The target was a DUF2383 domain-containing protein from Frateuria aurantia: MNGTTTADLAERDTFNANSASPRHACAPWMEESVVARAPNQLINDLIRYGIDDRDLYGVAADKVREPGLRQVLHENCLALAAVVTDLQNLVRASGARPARHGTLRGWIQRQLGAWLARRGGGDHVWIDLLAQSEAGYRHMFESGLDHMPQEVRPVLQRQQPRLRELQADMCSLSQGERARH

The starting design was a 64-residue minibinder: MSDDDDDDDDEERRRRRYRRYFRVFLAYLAQGGEPSPYFVRYLLRNLRRNGLRDEYDEIARLVR

A model of the two together, with the target as the first chain:
Amino acid sequence: MNGTTTADLAERDTFNANSASPRHACAPWMEESVVARAPNQLINDLIRYGIDDRDLYGVAADKVREPGLRQVLHENCLALAAVVTDLQNLVRASGARPARHGTLRGWIQRQLGAWLARRGGGDHVWIDLLAQSEAGYRHMFESGLDHMPQEVRPVLQRQQPRLRELQADMCSLSQGERARH
Amino acid sequence: MSDDDDDDDDEERRRRRYRRYFRVFLAYLAQGGEPSPYFVRYLLRNLRRNGLRDEYDEIARLVR
Repeated sequence: MNGTTTADLAERDTFNANSASPRHACAPWMEESVVARAPNQLINDLIRYGIDDRDLYGVAADKVREPGLRQVLHENCLALAAVVTDLQNLVRASGARPARHGTLRGWIQRQLGAWLARRGGGDHVWIDLLAQSEAGYRHMFESGLDHMPQEVRPVLQRQQPRLRELQADMCSLSQGERARH
Repeated sequence: MSDDDDDDDDEERRRRRYRRYFRVFLAYLAQGGEPSPYFVRYLLRNLRRNGLRDEYDEIARLVR
């Protein structure tokens, strides 16, 4: 009998455990705790990326030179801040702590945007980044909504017209069809 | 309150928004600013979409 039995082979075939045995994940004792935290984790992801998007508008508004562009971007920053606040209140109402900070990726994106704009890209760099970011956030938001329990969906659904308006605004500024909408 | 009232409020909100941008744009031109093509196109499109024809015509005249 070899000491390198099926245990070693099973370790090499970790794909069999990629779902971590459904029987353990579905244990009745964990159902209520897992369900309650799964929706809040997904909402907190939407908050983190929403903060990234909000902060991108804020930095862009600070950097663009044209006053009309600055006003548009500032007002869009405030509109997205309201979305983030409503999501944070939803998490808070459930008894969990809402996310308060964006992601490292978002911070890096803002630094890259500033660098590119200084190297001759100008205001167009910010408009293109925001059009991409807004389209990505809206897609993430709508995909996340499909996975939400019925009791939280109305709060998220109220944000959809706000996000559609932000995306349409950035598409109008960017000239491109990158967002398709 | 009716659905018609909500639609009218949203339309008036959008008109106020683009009138505000129109005034900012005029102030910029009055100070000798050079408008970007991106903002001119954006403003004209949204003035038109929101029925602000007098404002649209004024911008179109100024940027010829």

The site was mostly helical. One stretch of the target supplied P67, G68, L69, Q71, V72, E75 and N76, with E66 in the adjoining loop. Another supplied E165, D169, S172, L173 and S174, and H124 also lay in the site. Nonpolar surface was thus mixed with several acidic side chains.

The binder met this surface with two helices and the loop between them. On helix 1, R13, R17 and R20 formed salt bridges with the target's E165, D169 and E75, respectively, while Y21, V24 and Y28 lay along the stretch from E66 to E75. The loop contributed S36, and helix 2 contributed Y38, F39, Y42 and R45.

All structures and outcomes here were computed, with the effect of each replacement inferred from how a structure prediction rated the interface, and nothing was measured. Each variant was made from, and compared with, the best design up to that point, called the template.

## Variant 1: Y42M

Y42M was predicted to be very harmful. In helix 2 of the binder, Y42 had rested against the target's V72, D169, S172 and L173 and donated a hydrogen bond to D169. With methionine, the model could not place the binder reliably, so there were no new contacts to interpret. Methionine is hydrophobic but flexible and has no hydroxyl, and in this template it apparently could not stand in for tyrosine.

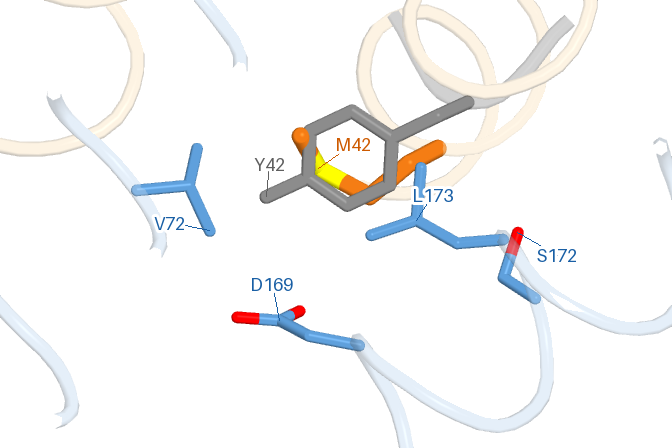
Y42M beside the target's V72, D169, S172 and L173, with the old side chain in gray, the new one in orange and target residues in blue. These views use one predicted model apiece and draw its polar contacts as dashes; the discussion ignores those that don't recur across predictions.

## Variant 2: Y42A

Predicted binding was also far weaker with Y42A, and the binder's position was again uncertain. Alanine leaves only a methyl group where tyrosine had spanned the target's V72 and L173, which suggested that this space needed a larger side chain. The starting design remained the template.

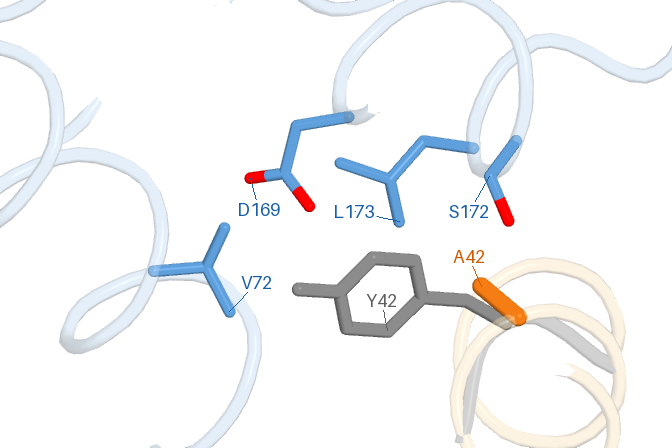
Y42A laid onto the earlier design's pose, with the target's V72, D169, S172 and L173.

## Variant 3: N46D

N46D underperformed by a wide margin in silico. The binder's N46, a turn further along helix 2, had only grazed the target's S172, yet the variant gave no trustworthy complex. So small a contact did not explain the loss. Aspartate is similar to asparagine in shape but negatively charged, so repulsion from the target's nearby D169 was a plausible cause.

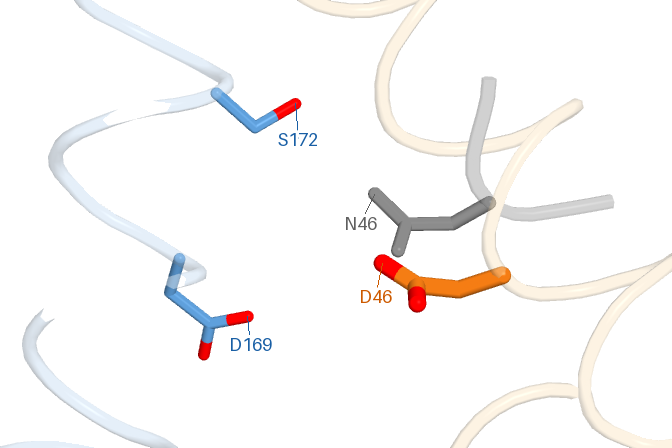
N46D with the target's D169 and S172.

## Variant 4: R17V

Replacing R17 with valine, R17V, made predicted binding much weaker. From helix 1, the arginine had formed a salt bridge with the target's D169 and a hydrogen bond with N76. No dependable binding mode emerged with valine, which is short, uncharged and unable to make either interaction. The acidic surface opposite probably called for a long, positive side chain.

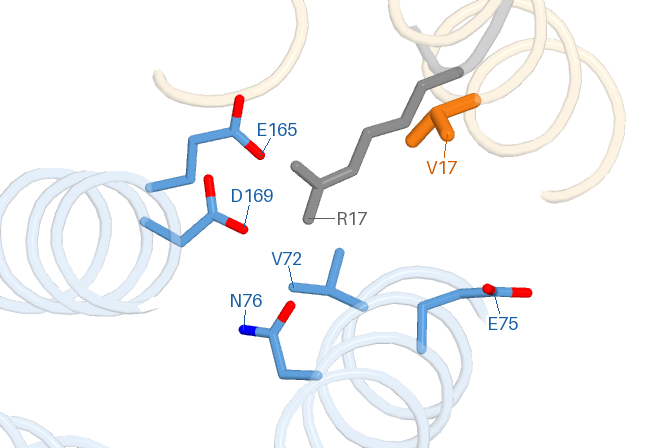
R17V with the target's V72, E75, N76, E165 and D169.

## Variant 5: S36R

S36R was predicted to be strongly harmful. In the binder's loop, S36 had hydrogen-bonded to the target's E66 through both backbone and side chain. Arginine can pair with glutamate, but this variant's placement was left unresolved. The small serine may have allowed a close approach that arginine's bulk prevented, whatever its charge.

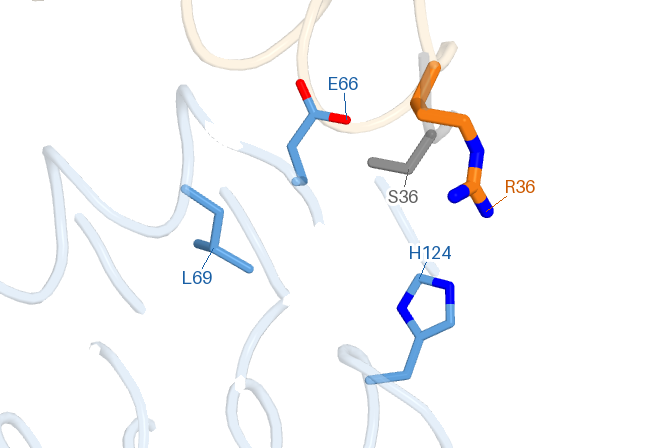
S36R with the target's E66, L69 and H124.

## Variant 6: F39K

In silico, F39K greatly underperformed the template, which was still the starting design. The binder's F39, early in helix 2, had lain against the target's E66, G68 and L69. Glycine has no side chain, so it leaves a surface that a flat ring can cover closely. Lysine gave no credible arrangement of the two proteins, probably because a flexible, charged chain covered that surface poorly.

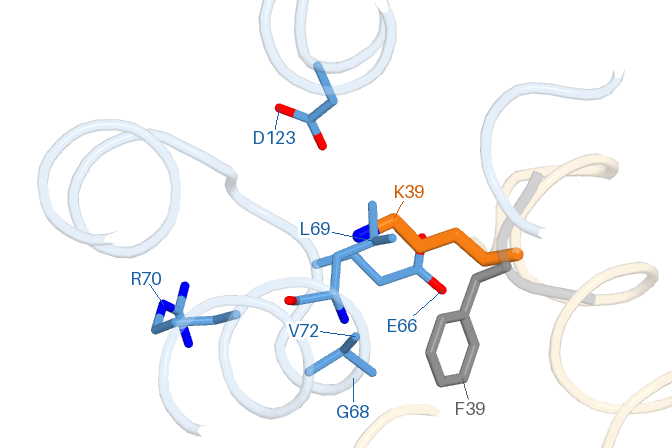
F39K laid onto the earlier design's pose, with target residues including E66, G68, L69 and V72.

## Variant 7: Y38N

Y38N was predicted to be helpful. Near the start of the binder's helix 2, Y38 had hydrogen-bonded to the target's H124 and leaned on H124 and Q175. Asparagine instead made hydrogen bonds to the target's backbone at L173 and Q175. Elsewhere, the binder's Y42 lost its packing against S172, and R45 lost a hydrogen bond to the same target residue.

A short amide is well suited to backbone groups exposed near the end of a helix, and these bonds may have outweighed the lost contacts. This variant became the template.

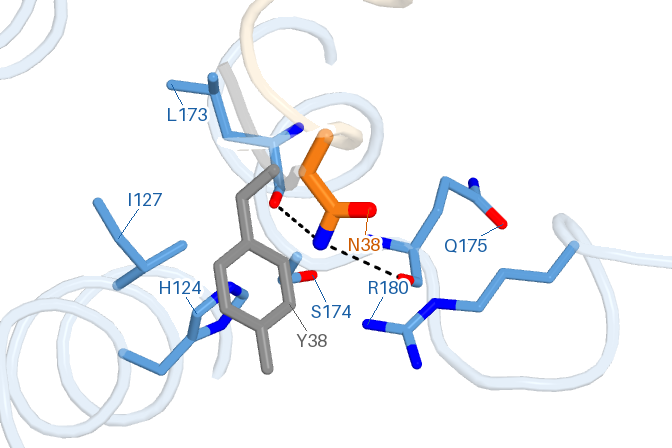
Y38N with target residues including H124, L173, S174 and Q175.

## Variant 8: Y42F

Predicted binding was stronger with Y42F. Phenylalanine kept the tyrosine's packing against the target's V72, D169 and L173 but, lacking the hydroxyl, gave up the hydrogen bond to D169. On helix 1 of the binder, Y18 gained a hydrogen bond to D169, and R14 came to rest against E165.

The hydroxyl at position 42 was therefore dispensable here. Removing it may have let the ring settle better while another donor served D169. The template now carried Y38N+Y42F.

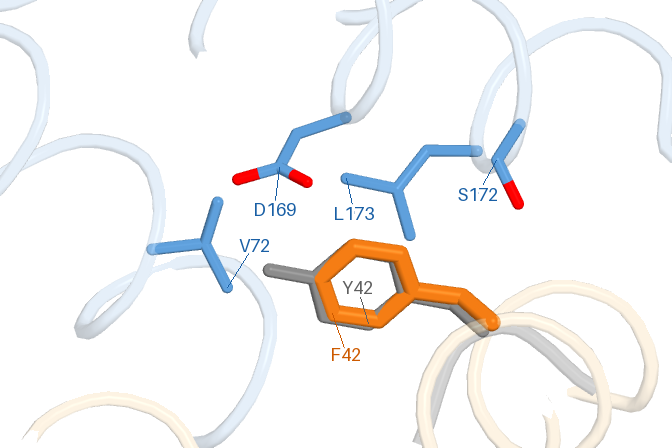
Y42F with the target's V72, D169, S172 and L173.

## Variant 9: F42M

F42M was predicted to be harmless, though it brought no gain and was not carried forward. Methionine lost the ring's contact with the target's V72 and packed against D169, S172 and L173. The binder shifted as well: its N38 and F39 both reached L173, and its N46 formed a hydrogen bond with D169.

These contacts may have made up for the ring. Methionine at this position had been very harmful in the starting design, which otherwise differed only at position 38. Its effect thus appeared to depend on whether that neighbor was tyrosine or asparagine.

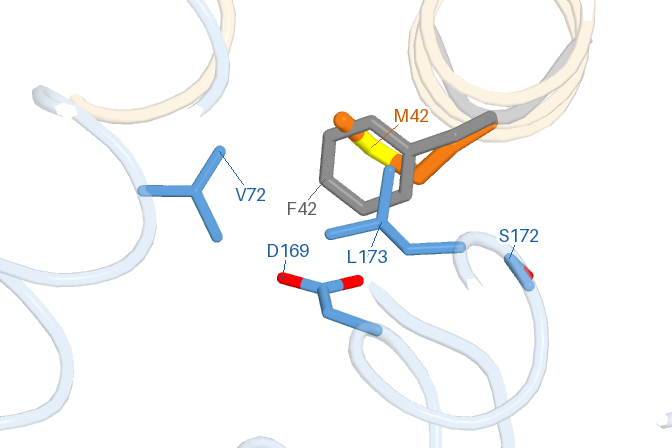
F42M with the old binder laid onto the new pose, beside the target's V72, D169, S172 and L173.

## Variant 10: F42W

With F42W, predicted binding became far weaker. Tryptophan retained the contacts with the target's V72, D169 and L173 and added packing and a hydrogen bond at S172. The binder's N38 also gained contacts with the target's G176 and E177, but S36 lost a hydrogen bond to E66.

The larger ring may have disturbed the seating of helix 2 and the loop before it, although the contacts alone did not account for so large a drop. The template kept F42.

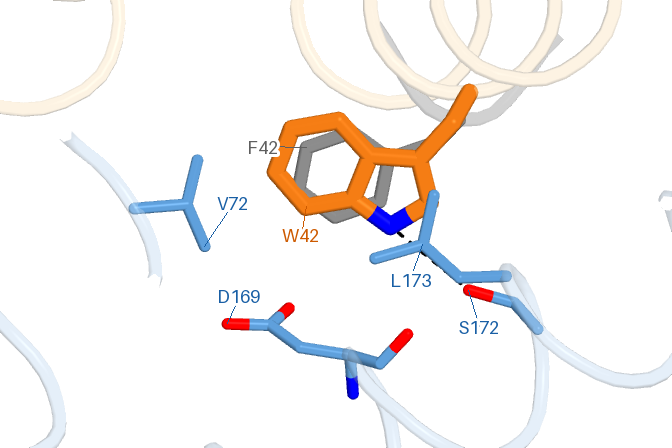
F42W with the target's V72, D169, S172 and L173.

## Variant 11: R17Y

R17Y fell far short of the template in silico. By this stage, the binder's R17 formed salt bridges with both E165 and D169 of the target. With tyrosine, the model settled on no reliable complex. Tyrosine has length and can donate a hydrogen bond, but like valine it is neutral, which strengthened the inference that positive charge mattered here.

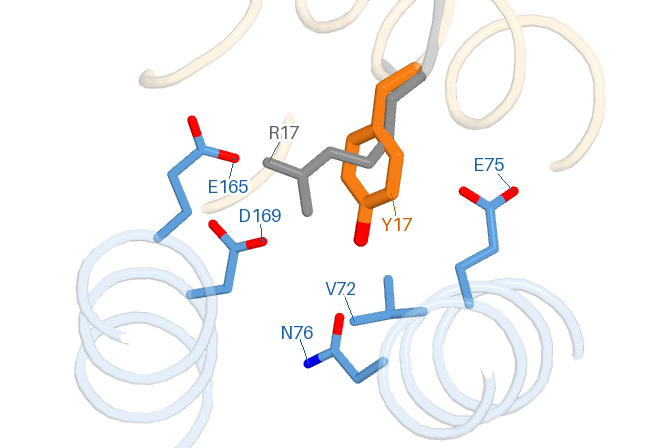
R17Y laid onto the earlier design's pose, with the target's V72, E75, N76, E165 and D169.

## Variant 12: F42H

The replacement F42H was predicted to do considerable harm. Histidine packed against the target's D169 and L173 and hydrogen-bonded to S172, but it did not reach V72. On the binder's helix 1, Y28 gained contact with E66, while Y18 lost its hydrogen bond to D169 and V24 its contact with Q71.

Methionine had also left V72 without a penalty, so that loss was not a sufficient explanation. A smaller, polar ring was probably a poor match for this partly nonpolar spot.

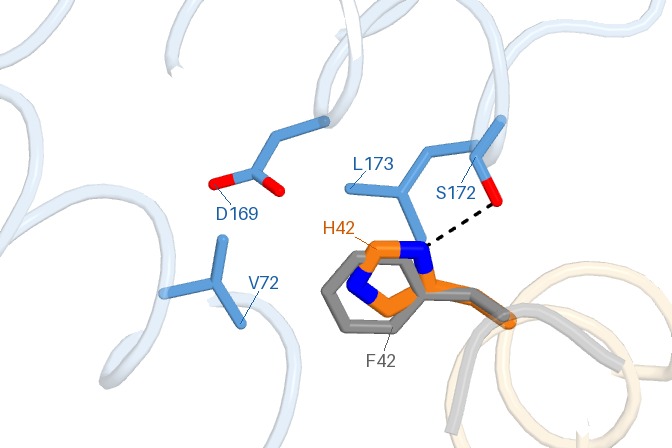
F42H with the target's V72, D169, S172 and L173.

## Variant 13: R14H

R14H weakened predicted binding, though less severely. In the binder's helix 1, R14 had packed against the target's E165 and formed a salt bridge with it. Histidine kept the packing but offered a hydrogen bond in place of the bridge, and the binder's N38 picked up a contact with G176. Histidine is mostly uncharged at neutral pH, so reduced attraction to E165 was the likely cost. R14 stayed.

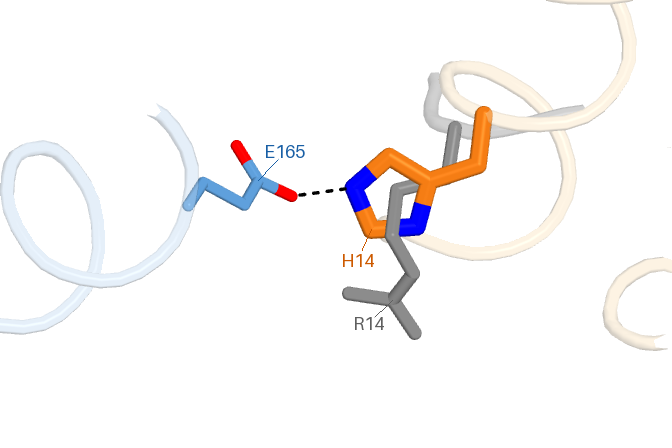
R14H with the target's E165.

## Variant 14: R17K

R17K outperformed the template in silico. Lysine preserved both of the arginine's salt bridges, to the target's E165 and D169, consistent with a need for positive charge. The unchanged contacts did not explain the gain, though the compact ammonium group may have fitted more easily between the two carboxylates. The replacement joined Y38N+Y42F in the template.

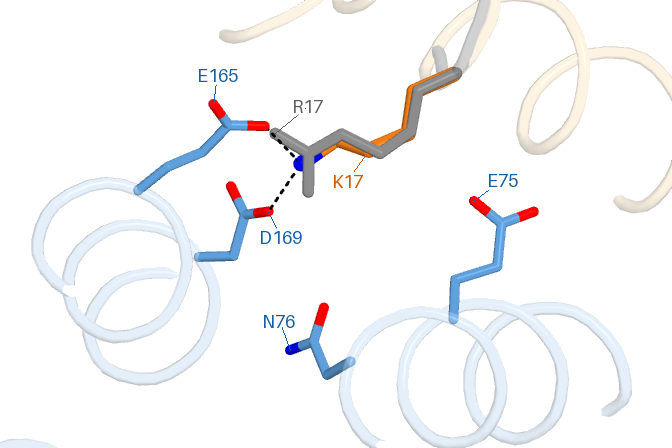
R17K with the target's E75, N76, E165 and D169.

## Variant 15: F39Y

Predicted binding was essentially unchanged by F39Y. Tyrosine covered the target's E66, G68 and L69 as phenylalanine had, and its hydroxyl found no hydrogen-bond partner on the target. Together with the result for lysine, this suggested that the ring was the useful feature. The template retained F39.

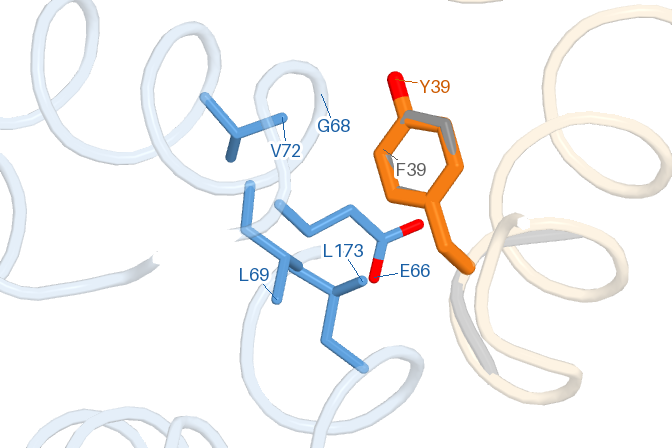
F39Y with the target's E66, G68, L69, V72 and L173.

## The final design

The best design overall carried R17K+Y38N+Y42F: MSDDDDDDDDEERRRRKYRRYFRVFLAYLAQGGEPSPNFVRFLLRNLRRNGLRDEYDEIARLVR

Its predicted binding was much stronger than that of the starting design, and its interface was modelled with confidence.

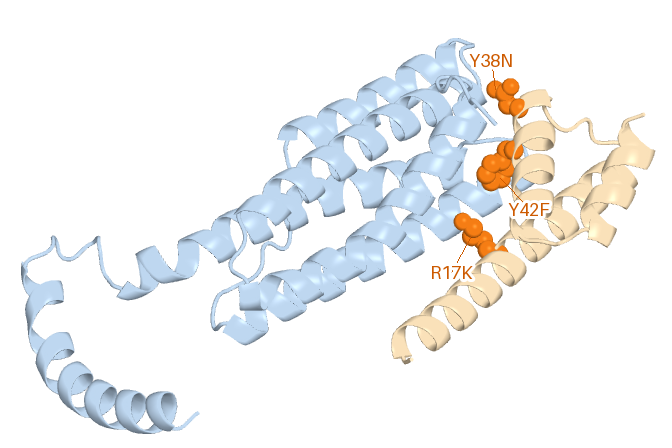
The whole final complex, with the target in pale blue, the binder in pale orange and the side chains that differ from the start as orange spheres.

## What this target wanted from a binder

The predictions favored positive charge on helix 1 facing the target's E165 and D169. Lysine did best at binder position 17, and arginine did better than histidine at 14. They also favored a hydrophobic side chain of moderate size at 42, with phenylalanine covering V72, D169 and L173 and methionine tolerated alongside N38. Position 39 suited either phenylalanine or tyrosine over G68 and L69. Small polar residues were preferred nearby: serine at 36 for E66, and asparagine at 38 for the backbone of L173.

Other binder contacts were present but never tested. R13 and R20 paired with the target's E165 and E75, Y18 bonded to D169, and Y21, V24 and Y28 covered the stretch from P67 to E75. The binder's D10 lay close to the like-charged E165, with unknown effect.

The predictions argued against neutral residues at 17, arginine at 36, lysine at 39, aspartate at 46, and alanine, histidine or tryptophan at 42. At that last position they favored a good nonpolar fit over an added hydrogen bond.